The target is a bacterial immunity protein 63 domain-containing protein.

Target sequence: MDFSIVTDTAGASVSELSSDLRDLLVDKINKKYEKYNISIGIAIRCLPDSYRRRSFVRYTKSDNYLIIDFCVSVEEYETKYAVEQQFELGKTFLLWLDKGLMNEAFRKNNPDFDSNSLKEYIITLGKEHSWFSDTIDWSLVE

Starting binder sequence: GSIEYYYFENAVVIFIDDGDNISVVVQDNKDPFDQEEFDLNDDEEEIEKLLERLKKYLSEEELEKIEEIIEKYLNQ

In silico complex, binder last:
Amino acid sequence: MDFSIVTDTAGASVSELSSDLRDLLVDKINKKYEKYNISIGIAIRCLPDSYRRRSFVRYTKSDNYLIIDFCVSVEEYETKYAVEQQFELGKTFLLWLDKGLMNEAFRKNNPDFDSNSLKEYIITLGKEHSWFSDTIDWSLVE
Amino acid sequence: GSIEYYYFENAVVIFIDDGDNISVVVQDNKDPFDQEEFDLNDDEEEIEKLLERLKKYLSEEELEKIEEIIEKYLNQ
Repeated sequence: MDFSIVTDTAGASVSELSSDLRDLLVDKINKKYEKYNISIGIAIRCLPDSYRRRSFVRYTKSDNYLIIDFCVSVEEYETKYAVEQQFELGKTFLLWLDKGLMNEAFRKNNPDFDSNSLKEYIITLGKEHSWFSDTIDWSLVE
Repeated sequence: GSIEYYYFENAVVIFIDDGDNISVVVQDNKDPFDQEEFDLNDDEEEIEKLLERLKKYLSEEELEKIEEIIEKYLNQ
């Protein structure tokens, strides 16, 4: 598996992944699923509304490449996901993660790959390493 | 690579060019999780499915605009 995580913030940090924590998560996932010829990219973005960005999922069958692009506007982050409501941000990210990993074309082309196993492993790693810990209580998501 | 967003009354149409492949995502404005993705890699059936999906959301004027953009990507 070629698994990657990128973060892109222009005005506020919605997800603080130190480069060390990000590399650790990526290395663990790539090691655990190394036998699968699958590419998965996760983008986590917090950008001004003027950038006109939206969250999306994209799967390309020819390259067997799944993208989960999660984007929150800075303005929405500052008003809707204030500190007492950042729990909702984590829930929204997990919904997009699920939307991507449960993509029908992706699962049909990879019938021997357990998408739920990867989803559960990402959640487990997030809890173990307090990913989103400054914005989300992972113990409340499950 | 590039990601281009086209905002219409009822949907957002997203073109993702990663250098090797061009993909299109059609996303409902009211429910972003209601989306469908399409490849523009010279598969006529896929392009027909894309146009059928776009007709669900776009007016004739909006369709004319997006068809012009699709042709631009297909001819690059």

Every structure described here is a model, and every effect on binding comes from a computed assessment of the interface rather than from an experiment.

## Variant 1: I3→Q and I16→F

The paired mutations I3→Q and I16→F are expected to enhance affinity. On the binder's first strand, I3 rests against target F56, whereas Q3 only grazes F56 and R53. On the second strand, F16 keeps the isoleucine's contacts with target F56 and R58, offering a ring that can suit both aromatic and arginine neighbors. Elsewhere, binder N29 gains a hydrogen bond to R54 and binder E37 a salt bridge to R58. Neither mutation can be credited alone, and both enter the parent sequence, the best design so far.

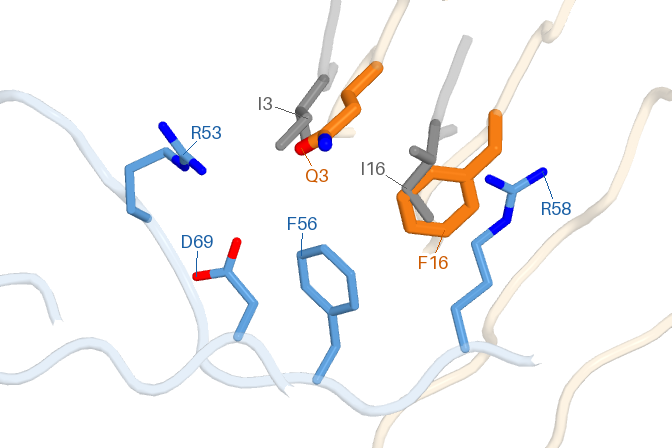
I3→Q and I16→F near target R53, F56 and R58, with old side chains gray, new ones orange and target residues blue. Throughout, dashed lines are the polar contacts of just the one model drawn; the description keeps to bonds found in a majority of the models.

## Variant 2: F16→W

F16→W is expected to hurt badly. The parent's phenylalanine lies against target F56 and R58, but with tryptophan the binder cannot be placed reliably. The larger ring may be too bulky here, and F16 stays.

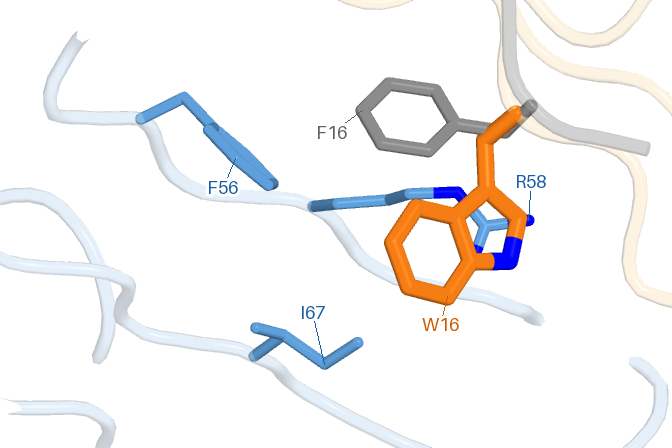
F16→W near target F56, R58 and I67.

## Variant 3: Q35→H

Q35→H comes out far behind in the prediction. Q35, on the binder's fourth strand, hydrogen-bonds to the backbone of target V57. Histidine also bonds there and adds contact with target F56, V57, W96 and K99. The contacts do not explain the loss, and touching more residues is evidently no guarantee of improvement. Glutamine is retained.

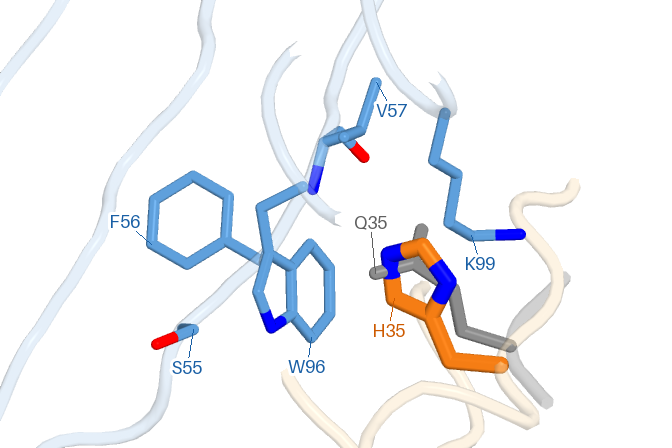
Q35→H among target F56, V57, W96 and K99.

## Variant 4: F33→L

F33→L is computed to be favorable. From a binder loop, F33 leans on the target's helical residues L95 and W96 and hydrogen-bonds through its backbone to K99. Leucine preserves these interactions and also nestles against K99, while binder Q35 settles against target V57. A smaller, branched hydrophobic group probably fits this surface better than a flat ring. L33 joins the parent sequence.

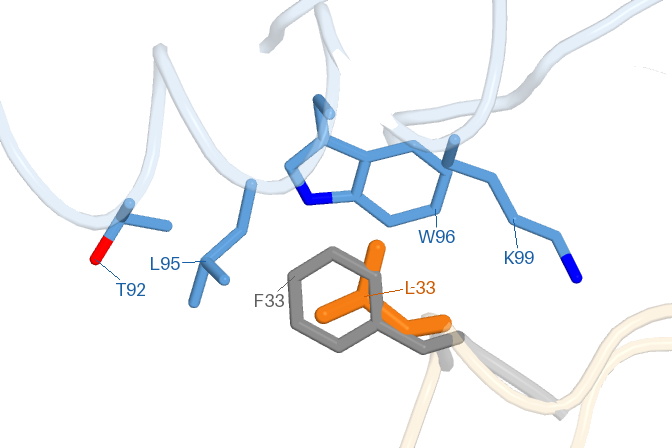
F33→L beside target L95, W96 and K99.

## Variant 5: F16→W

With L33 now present, F16→W is far inferior by the score. Tryptophan keeps the contacts with target F56 and R58 and extends to I67, but binder D18 comes close to target D63. Repulsion between these acids may contribute to the penalty. The parent is unchanged.

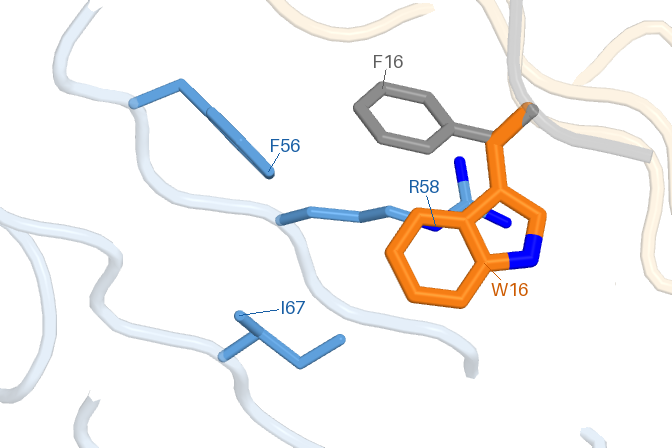
F16→W alongside target F56, R58 and I67.

## Variant 6: Y7→W and F16→A

Together, Y7→W and F16→A are expected to reduce affinity sharply. In the parent, first-strand Y7 lies against target R52 and R54 and hydrogen-bonds to the R52 backbone, while F16 covers F56 and R58. The variant yields no dependable binding arrangement. Loss of the tyrosine hydroxyl, loss of the phenyl ring, or both could be responsible, and neither mutation is kept.

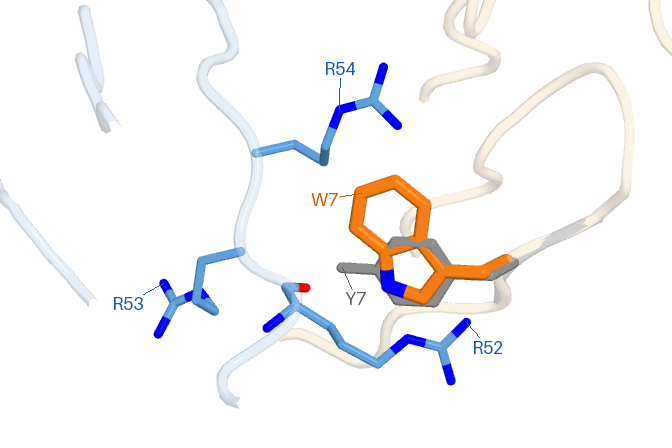
Y7→W near target R52, R53 and R54, with the variant laid onto the earlier design's pose.

## Variant 7: F16→Y

F16→Y is computed to be strongly unfavorable. Tyrosine still meets target R58 but gives up F56. R58 also loses its salt bridge with binder D18 and its hydrogen bond with binder S23, and D18 approaches target D63. Even an added hydroxyl seems enough to upset this region, so phenylalanine remains.

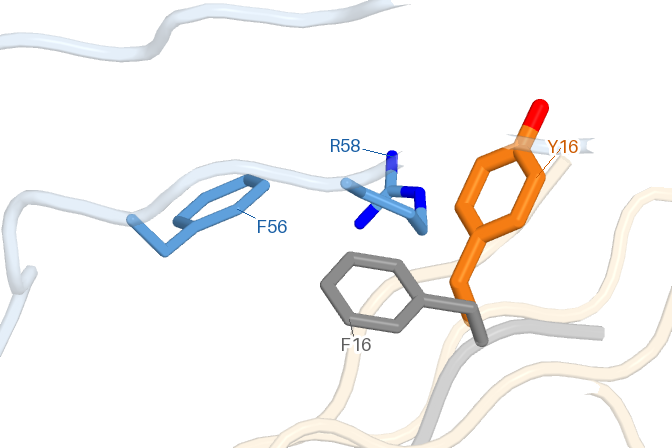
F16→Y beside target F56 and R58.

## Variant 8: Q27→P

Q27→P is expected to hurt severely. Q27, on the binder's third strand, lies along target R54 and hydrogen-bonds to it and to the backbone of S55. With proline, the model finds no trustworthy placement. Proline lacks both the side-chain amide and a backbone NH, so it may disrupt the strand as well as these bonds. Q27 stays.

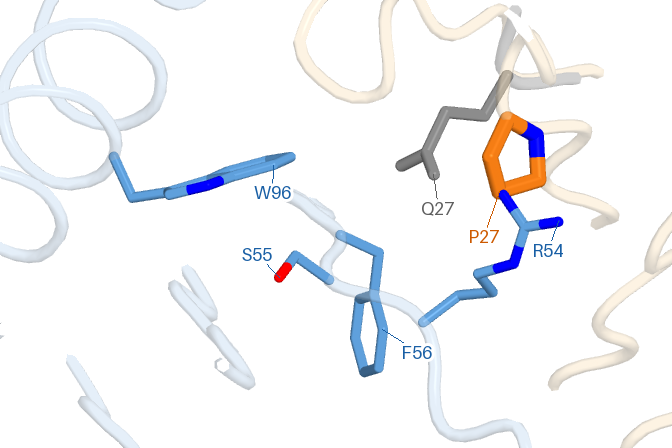
Q27→P near target R54, S55, F56 and W96.

## Variant 9: E37→Y

E37→Y comes out about level in the prediction. Both residues, on the binder's fourth strand, rest against target R58 and hydrogen-bond to the backbone of Y59. Tyrosine adds further contact with Y59, but binder S23 loses its hydrogen bond to R58. These changes may cancel, and the parent keeps E37.

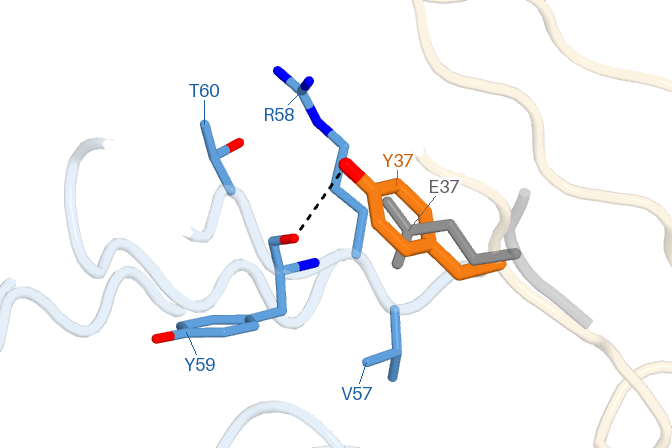
E37→Y beside target R58 and Y59.

## Variant 10: N29→D

N29→D is superior by the score. In a binder loop, the asparagine hydrogen-bonds to target R54. Aspartate forms a salt bridge with that arginine and a hydrogen bond involving the backbone, and binder P32 now touches R54 too. Adding a complementary charge with almost no change in size is the likely benefit. D29 is carried forward.

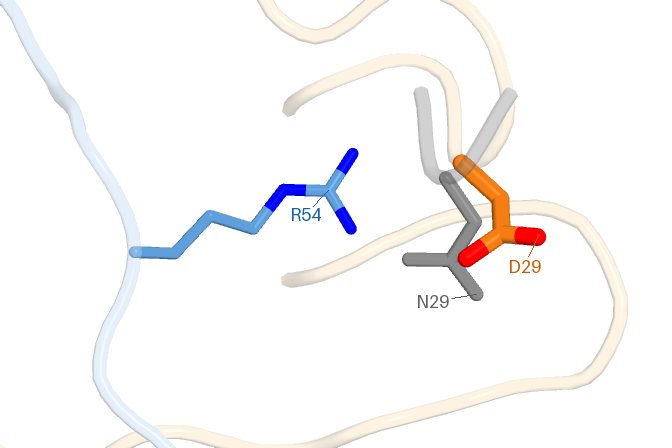
N29→D next to target R54.

## Variant 11: I69→V

I69→V is computed to be essentially neutral. This position lies in the binder's second helix, where neither side chain makes lasting contact with the target, so trimming it plausibly matters little. I69 is retained.

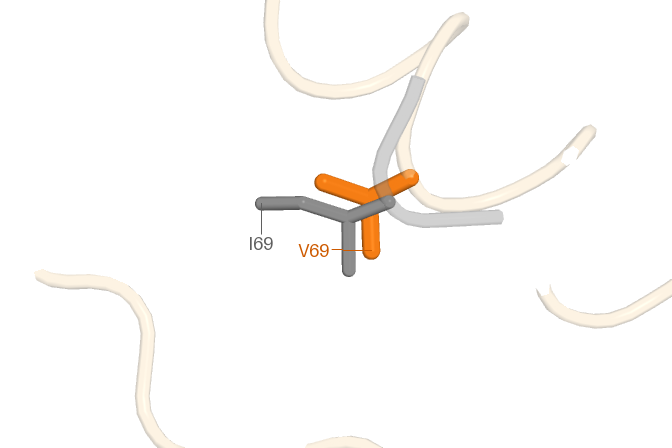
I69→V, with no target residue close enough to be drawn.

## Variant 12: E37→K

For E37→K, the prediction puts the variant far behind. The parent's glutamate lies against target R58, forms a salt bridge with it here, and bonds to the Y59 backbone. With lysine, the binder's position becomes uncertain. A positive charge beside the arginine probably repels it, and the mutation is dropped.

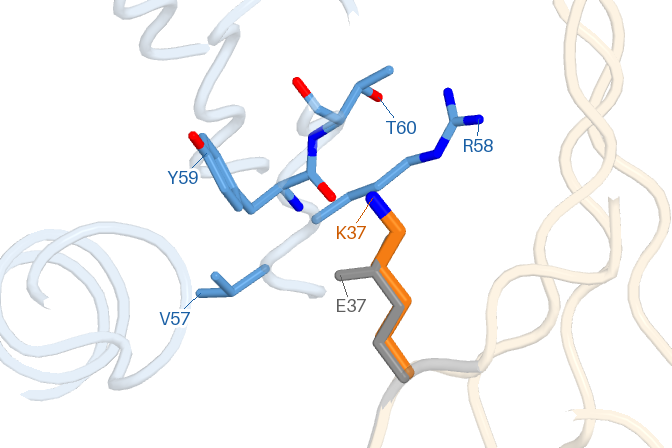
E37→K near target R58 and Y59, with the variant laid onto the earlier design's pose.

## Variant 13: Q35→L

Q35→L is expected to reduce affinity greatly. Leucine touches target W96 and K99 in place of V57 and cannot reproduce the glutamine's hydrogen bond to the V57 backbone. Binder Q3 also loses contact with target F56. Since histidine keeps a bond to V57 and still fares poorly, glutamine's shape probably matters along with its polarity. Q35 remains.

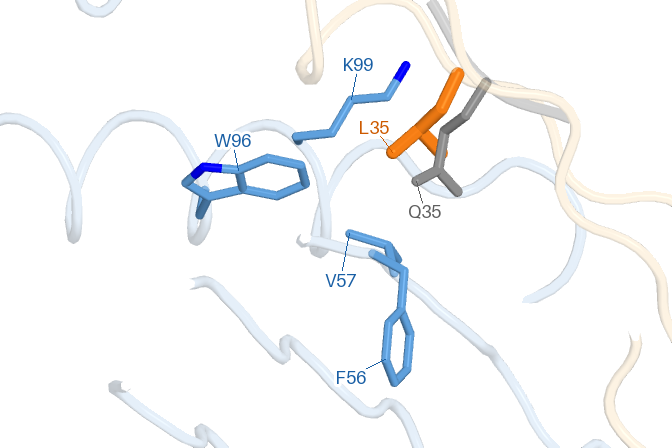
Q35→L among target F56, V57, W96 and K99.

## Variant 14: F16→W

In the parent carrying D29, F16→W is again computed to be highly unfavorable. Tryptophan keeps target R58 but trades F56 for I67. Binder D18 and E37 lose their salt bridges to R58, and D18 nears target D63, although binder N21 gains contact with T60. The details vary between tryptophan models, but the repeated penalty suggests a ring too large for the site. F16 is kept.

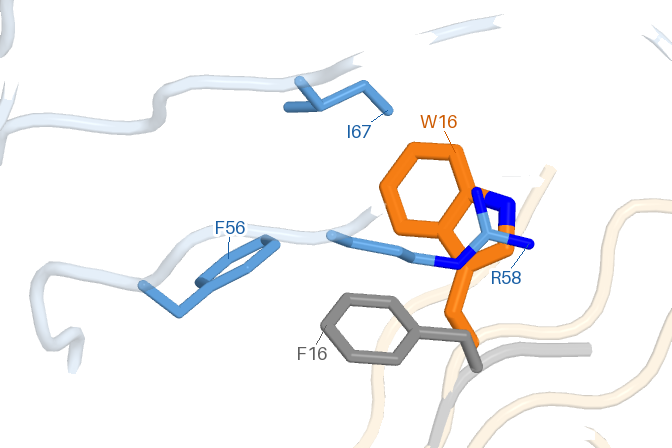
F16→W with target F56, R58 and I67.

## Variant 15: L33→D

L33→D is markedly inferior by the score. Aspartate preserves the backbone hydrogen bond to target K99 but gives up the leucine's close fit against L95, W96 and K99. Binder Q35 shifts its packing from V57 to K99, and binder E37 loses its salt bridge to R58. Despite the nearby lysine, this patch appears to need a hydrophobic partner, and L33 stays.

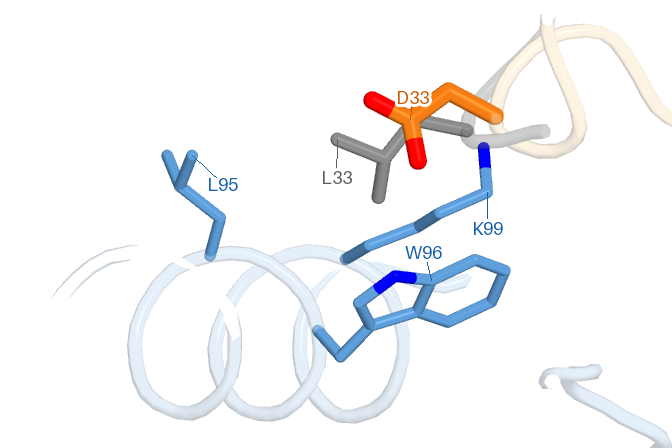
L33→D near target L95, W96 and K99.

## Variant 16: P32→L

P32→L is expected to hurt considerably. Both residues touch target R54 and W96 from the binder loop, though the variant loses the salt bridge between binder E37 and target R58. The local contacts offer no explanation; proline's rigidity may hold the loop in a useful shape. P32 is retained.

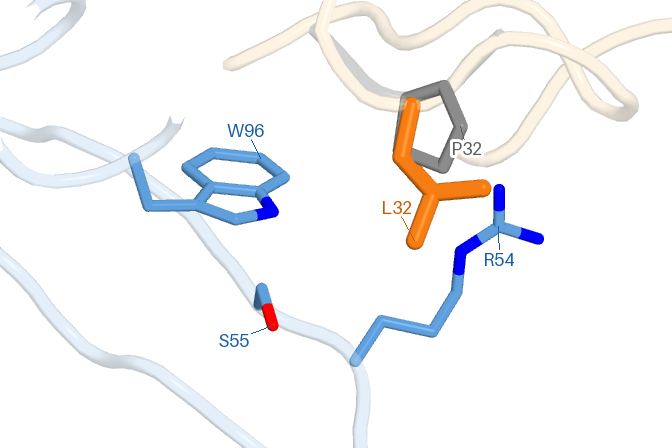
P32→L near target R54, S55 and W96.

## Variant 17: Q3→E

Q3→E is expected to leave affinity about the same. Glutamate turns a hydrogen bond with target R53 into a salt bridge and maintains contact with F56. The new ion pair may only repay the cost of drawing the charges out of water. The parent keeps Q3.

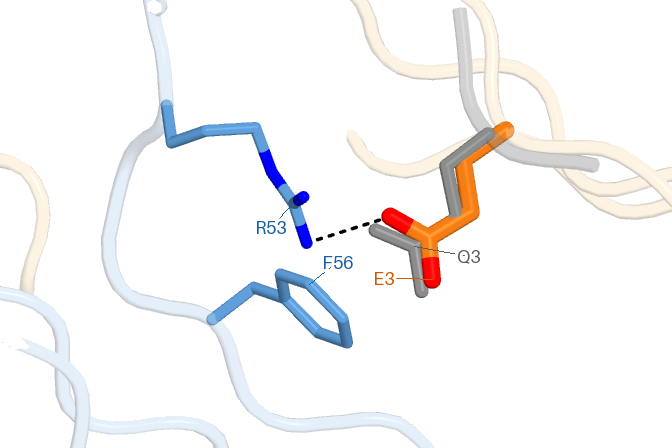
Q3→E beside target R53 and F56.

## Variant 18: E37→Q

E37→Q comes out ahead in the prediction. Glutamine gives up the salt bridge with target R58 while still lying against it and hydrogen-bonding to the Y59 backbone. Binder D18 already pairs with R58, so another acid may be unnecessary, and a neutral amide may be cheaper to bury. This fits the tolerance of tyrosine and the penalty for lysine. Q37 is adopted.

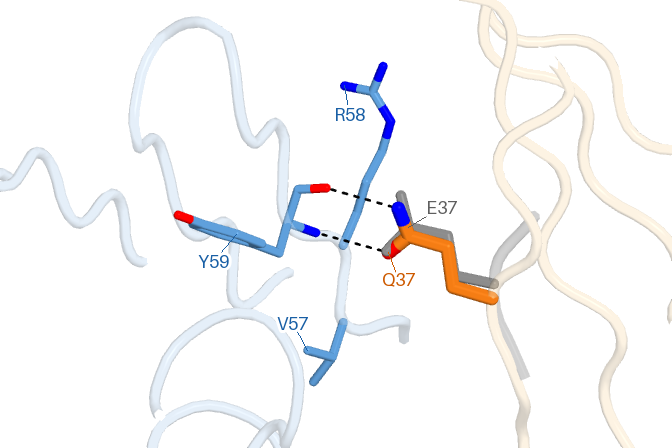
E37→Q beside target V57, R58 and Y59.

## What the predictions favor

The best design overall combines I3→Q, I16→F, N29→D, F33→L and E37→Q. It comes out far ahead of the starting binder in the prediction, and its interface is modelled with confidence.

Final binder sequence: GSQEYYYFENAVVIFFDDGDNISVVVQDDKDPLDQEQFDLNDDEEEIEKLLERLKKYLSEEELEKIEEIIEKYLNQ

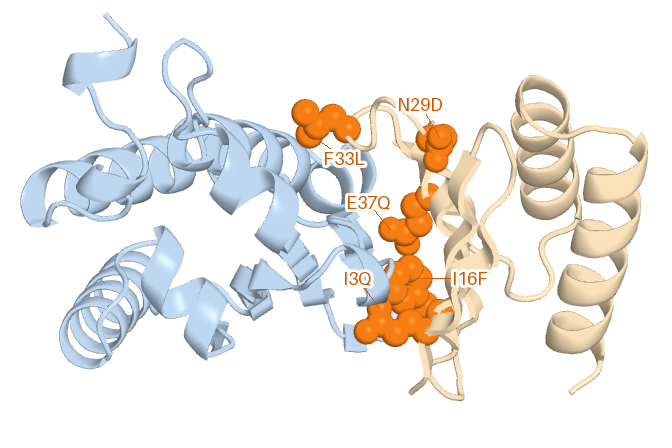
The final complex, with the target pale blue, the binder pale orange and side chains that differ from the start as orange spheres.

The predictions favor a binder that follows the target's arginine-rich loop and adjoining strand, from R52 to Y59. Binder Y5 and Y7 lie along the loop's arginines, while I14 and F16 cover target F56. Position 16 does best with phenylalanine among the rings tried. Glutamines at binder positions 27, 35 and 37 hydrogen-bond to the target backbone at S55, V57 and Y59. Against the helical patch around target W96, the preference is for proline at binder position 32 and a compact hydrophobic leucine at 33.

Negative charge is favored selectively. Binder D29 pairs with target R54 and binder D18 with R58, but an acid offers no advantage at position 3, and a neutral amide does better at 37. The predictions argue against tryptophan or tyrosine at 16, proline at 27, leucine at 32, aspartate at 33, histidine or leucine at 35, and lysine at 37. Throughout, a side chain's fit appears to count for more than how many target residues it reaches.